Client: The target is a CinA family protein from Pedobacter, possibly one domain of it: MEKQDVKINRDLIKEVASLLIKSELTIAFVESATGGRLTGEFSMVKNAGKFLRGGLVCYNAKLKEEILKVPHKLIKKFTPESAEVTEAMAIALSDYIDASIHVAVTGLPAPGGSETGEKPVGTMFISAVKGKKLVFSDRILFNGDPEQIVIQTINHCAILLSEISF

The starting minibinder is: NVSRGRFAVGFYYILKKLLDDDEDEAWDITEAMMEDDDFGDEENIFKIKFPEEVLEKYSPEQLEKIRQEMKDYFN

In silico complex, binder last:
């Protein structure tokens, strides 16, 4: 099977940045599986300082509890890589980084997490809140090696951000 | 439809704020609420009957504020 040419959609990220700047909105990220690369790709856009507040990398599941104060019982009930924990991380981030929009990502780009037959490697979760409103929450199964899965996650996050109401 | 788990996350954080950040109590109440068959349907949130122990703790005004914030969160 031919390898898919998977690259960061930098034009789409620039479009999202332009929409955020024009709307006078700011964004912050919290990342598990994407390791800081989601924040990093947005940081490379011209004038990133006008919209990007920053981000946190809560890679180890304990940091979701220790830093973001997501309840241990919630993580135990739903697993660290889940729609529920990802949504909780987006909400909790607002206590630590002031921004108009808070985005969280978890998932399984490689083996060694909470993967199952129902939640296989390649499963990624993306959630965002704007103010007190949930603006998207997606579960996506991507194919590829770990980097390709991370790249596709970043591109999908940019698509979702481009589609919210500003 | 929003899953019961995702609805519970929204409810937990709204309740936590009401309880002055008492995380364990907020989660314990949320988990008990997940036993209600109507919990997890945002269009029916105003019809959810709170358990007696919740009704004894909170005023009707506080409970209505929770229902309205849940509606706003998912709309």
């Amino acid at each position: 099977m031919e390898k898919q040419d998977v690259k960061i959609n930098r034009d789409l990220i620039k479009e999202v940045a332009s929409l955020l700047i024009k709307s006078e909105l700011t964004i912050a990220f919290v990342e598990s599986a994407t390791g800081g690369r989601l924040t990093g790709e947005f940081s490379m856009v011209k004038n990133a300082g006008k919209f990007l507040r920053g981000g946190l990398v809560c890679y180890n599941a304990k940091l979701k509890e220790e830093i973001l104060k997501v309840p241990h019982k919630l993580i135990k009930k739903f697993t660290p890589e889940s729609a529920e924990v990802t949504e909780a991380m987006a909400i909790a981030l607002s206590d630590y980084i002031d921004a108009s929009i808070h985005v969280a990502v978890t998932g399984l780009p490689a083996p060694g997490g909470s993967e199952t037959g129902e939640k296989p490697v390649g499963t990624m979760f993306i959630s965002a809140v704007k103010g007190k409103k949930l603006v998207f929450s997606d579960r996506i199964l991507f194919n590829g090696d770990p980097e390709q899965i991370v790249i596709q996650t970043i591109n999908h996050c940019a698509i979702l951000l481009s589609e919210i109401s500003f | 439809n929003v899953s019961r788990g995702r609805f519970a996350v929204g409810f937990y954080y709204i309740l936590k704020k009401l309880l002055d950040d008492d995380e364990d109590e907020a989660w314990d109440i949320t988990e008990a609420m997940m036993e209600d068959d109507d919990f997890g349907d945002e269009e029916n949130i105003f019809k959810i009957k709170f358990p007696e122990e919740v009704l004894e703790k909170y005023s009707p005004e506080q409970l209505e504020k929770i229902r309205q914030e849940m509606k706003d969160y998912f709309n």

Consultant: Every structure and outcome here comes from a model's prediction and scoring of the interface, with nothing measured at the bench.

Client: What does the first trial, V9→L in the binder's first helix, do?

Consultant: It makes binding less likely, by the model. V9 rests against the target's E84, E87 and A88, whereas leucine reaches P71, A88, I91 and A92. The binder shifts, and its R6 loses a salt bridge to the target's E87. The longer side chain probably fits only by displacing the helix.

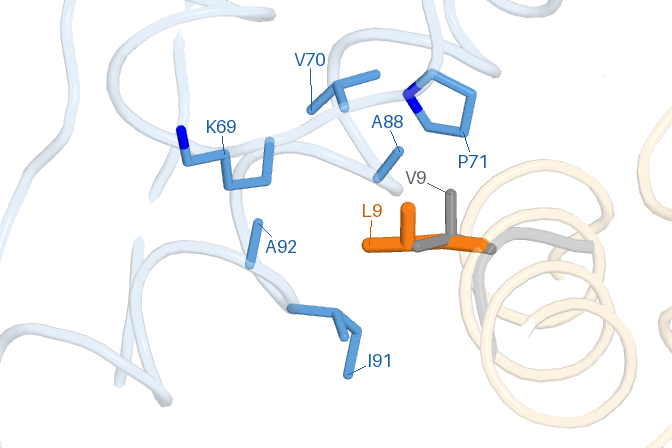
V9→L near the target's P71, A88, I91 and A92, with the old binder laid onto the new pose, the old side chain gray, the new one orange and target residues blue. In every panel, a dashed line is a polar contact in that particular model; a bond that most other predictions lack is treated as absent in the text.

Client: What about E31→M, in the second helix?

Consultant: The score is essentially unchanged, so the starting design remains the running best. E31 forms a salt bridge with the target's K77, and methionine lies against that lysine without pairing charges. Meanwhile, the binder's D24 replaces D28 as the partner of the target's K73, which may help cushion the swap.

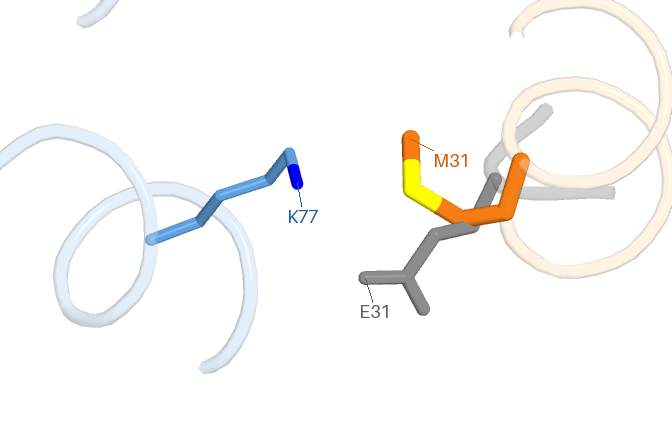
E31→M beside the target's K77.

Client: And G5→S, in the first helix?

Consultant: That is expected to be a weaker binder. Glycine only grazes the target's F78 and E84, while serine presses against both and hydrogen-bonds to E84. However, the binder's neighboring R6 loses contact with the target's A83 and E84. Even a small side chain may crowd this spot.

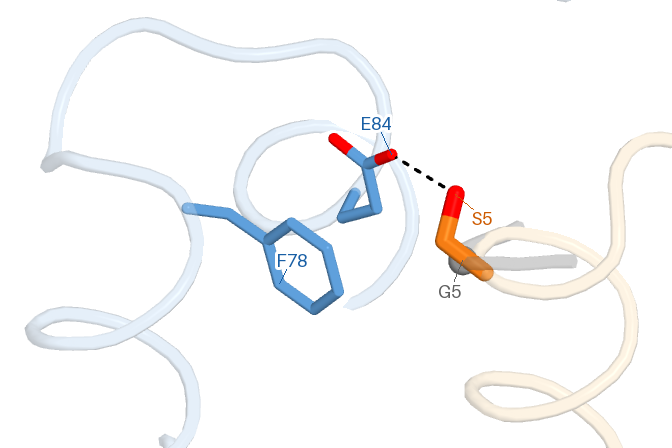
G5→S with the target's F78 and E84.

Client: How does D72→E fare in the fourth helix?

Consultant: Binding is about as likely as before, by the model, and the swap is not kept. Aspartate brushes the target's K133; the longer glutamate meets K132 instead, and the binder's E69 gains a salt bridge to K132. Pairing charges at this edge seems to add little.

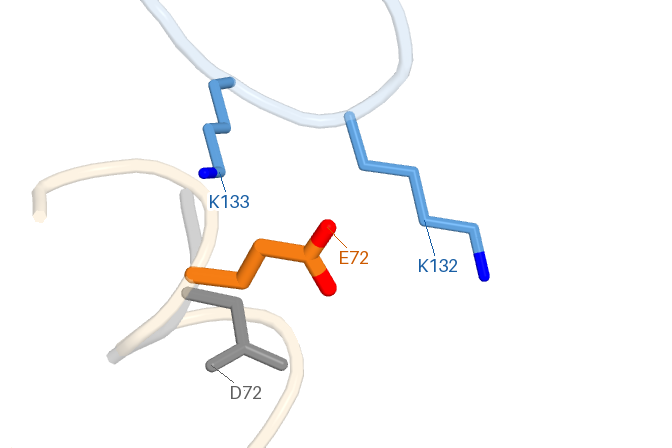
D72→E near the target's K132 and K133.

Client: Suppose Y13→W, W27→M and M34→N come together.

Consultant: The variant is far inferior by the score. In the running best, Y13 covers the target's A88 and I91, W27 lies across K73, L74 and K77, and M34 touches K77. The model cannot place the variant reliably, so its contacts are unknown. Shrinking one nonpolar side chain and making another polar could weaken the second helix's hold, but no single swap can be blamed.

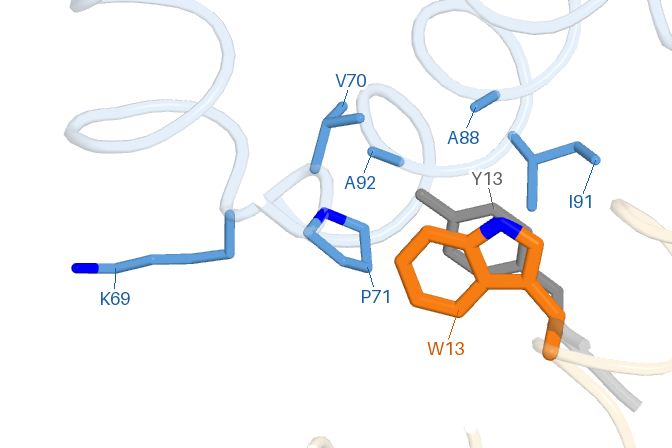
Y13→W near the target's P71, A88, I91 and A92.

Client: What happens with V54→L, in the third helix?

Consultant: This design is more likely to bind, by the model, and becomes the running best. Neither valine nor leucine has a lasting contact with the target, so the interface does not explain the gain. Leucine generally suits helices better and may steady the binder's fold.

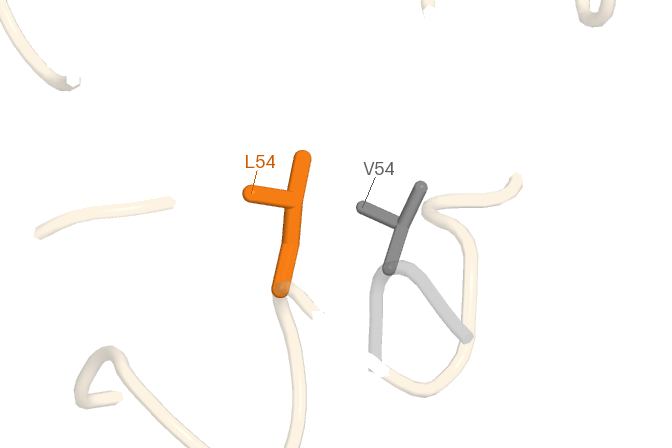
V54→L, with no target residue close enough to be drawn.

Client: With L54 in place, what does E31→M do?

Consultant: Here it is inferior by the score. Methionine again trades the salt bridge with the target's K77 for simple contact. The binder's D28 also loses its bridge to the target's K73, this time with no replacement. Leaving both lysines unpaired may explain the difference from the earlier trial.

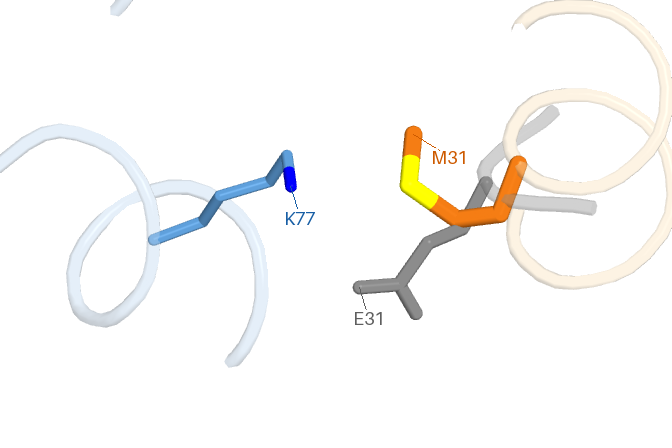
E31→M next to the target's K77.

Client: How about R6→I, in the first helix?

Consultant: The model makes it much less likely to bind. Arginine lies along the target's A83, E84 and E87 and pairs its positive charge with E87. Isoleucine cannot form that bridge, and it sits by E87, I91, V129 and L134 in a shifted pose. The binder's V9 also leaves the target's E84 and E87. The arginine appears to hold this helix in position on the acidic patch.

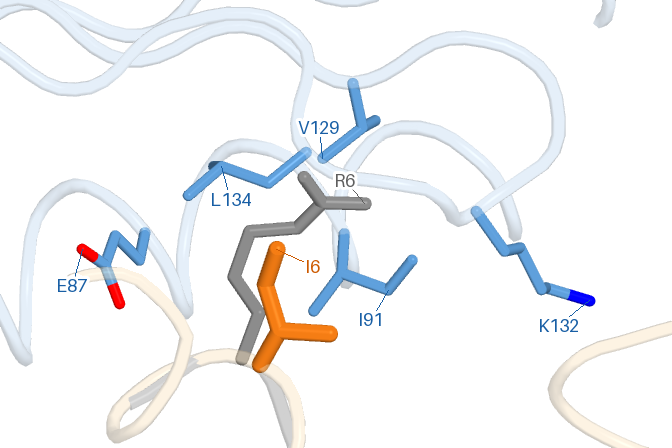
R6→I near the target's E87, I91, V129 and L134, with the old binder laid onto the new pose.

Client: What comes of combining Y12→W, Y13→W and Y73→F?

Consultant: The prediction is a weaker binder. W12 extends from the target's P71 to L74, A88 and I91, while W13 leaves A88 and reaches V129 and K132. F73 retains the backbone hydrogen bond with the target's L134 but lacks the hydroxyl that bonds to E87. New salt bridges from the binder's K16 and K17 to the target's D95 do not rescue it. Either the added bulk or the missing hydroxyl could be responsible.

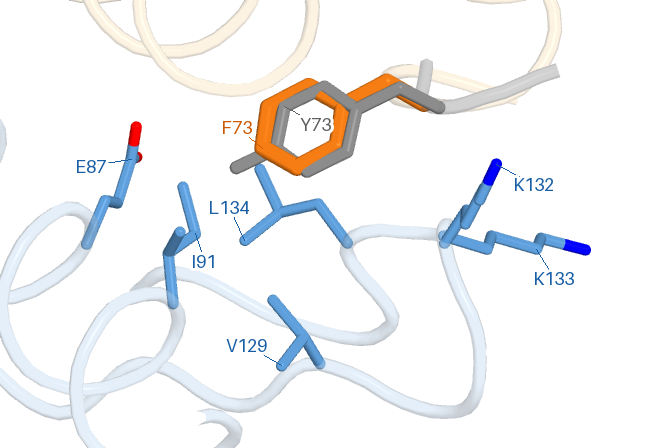
Y73→F among the target's E87, I91, K133 and L134.

Client: And V9→W with D28→E and E31→Q?

Consultant: A much weaker binder is expected. V9 nestles among the target's L74, E84, E87 and A88, while D28 and E31 pair with K73 and K77. No dependable pose emerges for the variant. Tryptophan may overfill a site where leucine already fares poorly, and glutamine removes a charge, but their effects cannot be separated.

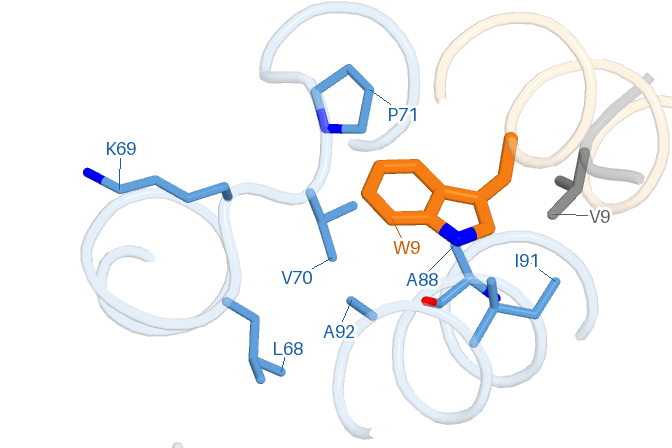
V9→W near the target's P71, A88, I91 and A92.

Client: What does E31→A do alone?

Consultant: It lowers the likelihood of binding, by the model. Alanine is short and uncharged, so the salt bridge to the target's K77 disappears and no stable contact replaces it. With the methionine trials, this suggests that glutamate is the most dependable partner tried for that lysine.

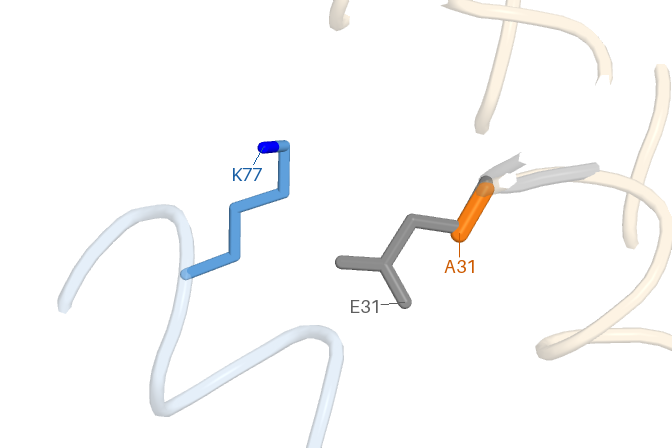
E31→A with the target's K77.

Client: How do G5→H, R6→H and F74→Y fare together?

Consultant: By the score, they are far inferior. Beforehand, G5 skims the target's F78 and E84, R6 bridges to E87, and F74 touches L134. The variant's placement is too uncertain to read contacts from. Histidine is bulky beside glycine, and shorter than arginine and mostly neutral, so the first two swaps are plausible causes, though neither is isolated.

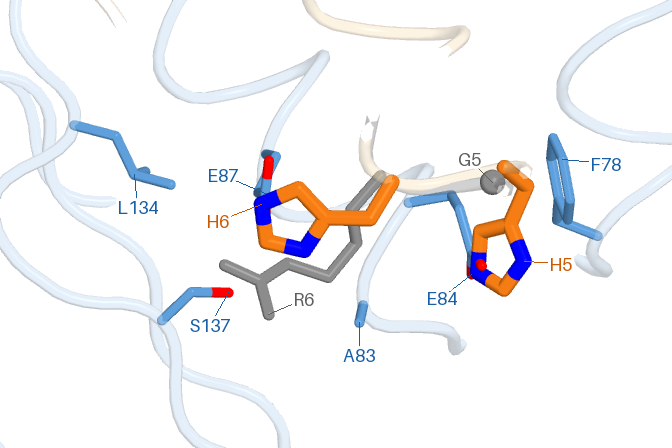
R6→H and G5→H near the target's F78, A83, E84 and E87, with the variant laid onto the earlier design's pose.

Client: What about Y12→F, in the first helix?

Consultant: It is expected to bind more weakly. Tyrosine rests on the target's P71, and phenylalanine keeps that contact and adds L74. Elsewhere, the binder's Y13 and W27 gain contacts, while its R6 loses touch with the target's E84. These changes do not clearly explain the decline.

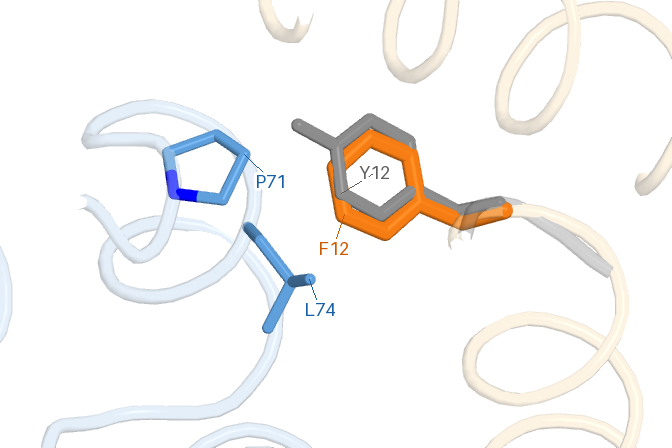
Y12→F beside the target's P71 and L74.

Client: And F74→Y by itself, in the fourth helix?

Consultant: The design scores about level with the running best, which stays as it is. Both rings lean on the target's L134, and the binder's R6 picks up a hydrogen bond to the target's S137. The added hydroxyl seems tolerated, which points to the histidines as the trouble in the earlier combination.

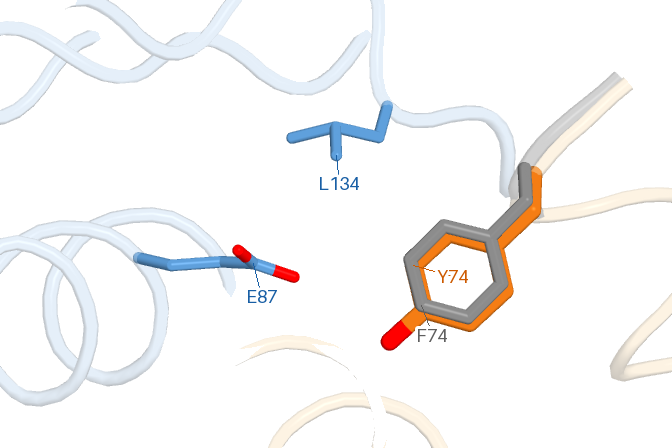
F74→Y near the target's E87 and L134.

Client: What is the outcome of I14→A, in the first helix?

Consultant: It is expected to be a stronger binder and joins L54 in the running best. Neither side chain makes steady contact with the target. However, the binder's Y13 gains a hydrogen bond to the backbone of the target's A88, W27 reaches P71, and K17 is no longer near the like-charged K132. The binder's Y73 loses the target's K133, and F74 loses L134. A smaller residue may let the helices settle differently, though the same Y13 and W27 gains accompany Y12→F without benefit.

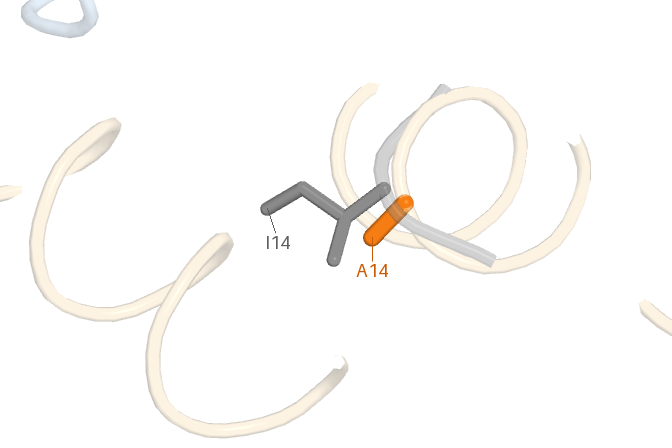
I14→A, with no target residue near enough to be drawn.

Client: What does Y73→F do without other swaps?

Consultant: Binding becomes far less likely, by the model. Phenylalanine keeps the contacts with the target's I91 and L134, including the backbone hydrogen bond, and adds V129 and K133. What disappears is the hydroxyl's hydrogen bond to E87. That bond therefore looks important, and its loss may also contribute to the earlier result with the two tryptophans.

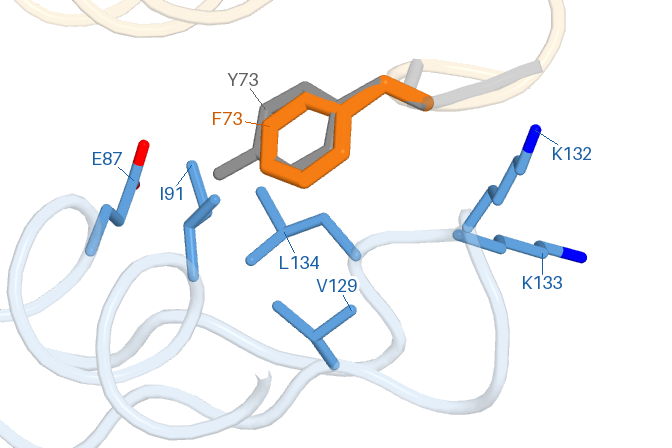
Y73→F with the target's E87, I91, V129, K133 and L134.

Client: And Y13→F, L55→I and F74→Y together?

Consultant: The combination is superior by the score, and all three swaps enter the running best. F13 gives up the hydrogen bond to the backbone of the target's A88 but covers A92 as well as A88 and I91, a nonpolar patch suited to a plain ring. Position 55 has no lasting target contact before or after, and Y74 now just brushes the target's E87 and L134. The binder's E23 and M34 also reach the target's K69 and F78, respectively. F74→Y makes no difference alone in the earlier design, but the credit here cannot be assigned.

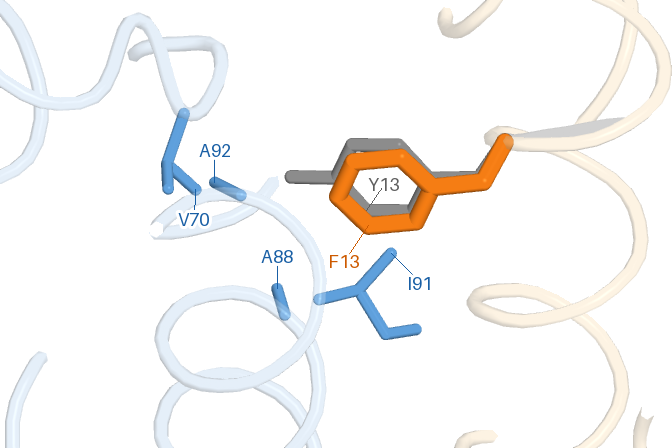
Y13→F near the target's A88, I91 and A92.

Client: Which design is the best overall?

Consultant: The one carrying Y13→F, I14→A, V54→L, L55→I and F74→Y. It is expected to be a much stronger binder than the start, and its interface is confidently predicted.

Its sequence is: NVSRGRFAVGFYFALKKLLDDDEDEAWDITEAMMEDDDFGDEENIFKIKFPEELIEKYSPEQLEKIRQEMKDYYN

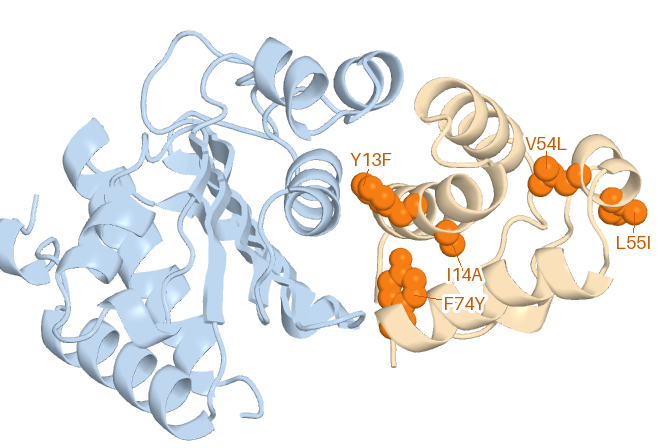
The whole final complex, with the target pale blue, the binder pale orange and side chains that differ from the start as orange spheres.

Client: So what does this target want from a binder?

Consultant: The predictions favor two polar partners for the target's E87: arginine at binder position 6 for a salt bridge, and tyrosine at 73 for a hydrogen bond, with its backbone also bonded to the target's L134. Nearby, they favor glycine at 5 and a compact valine at 9. Tyrosine at 12 covers the target's P71, and phenylalanine at 13 covers A88, I91 and A92.

On the binder's second helix, the favored design has acidic D28 and E31 facing the target's K73 and K77. W27 spreads over the target's P71, K73, L74 and F78, and M34 meets K77 and F78, though neither binder residue is changed alone. Positions without steady target contact matter too, with alanine favored at 14 and leucine at 54.

The predictions argue against enlarging positions 5 or 9, removing the charge at 6 or 31, and removing the hydroxyl at 12 or 73. Extra nonpolar contact tends not to pay when it costs a bond to the target's E87.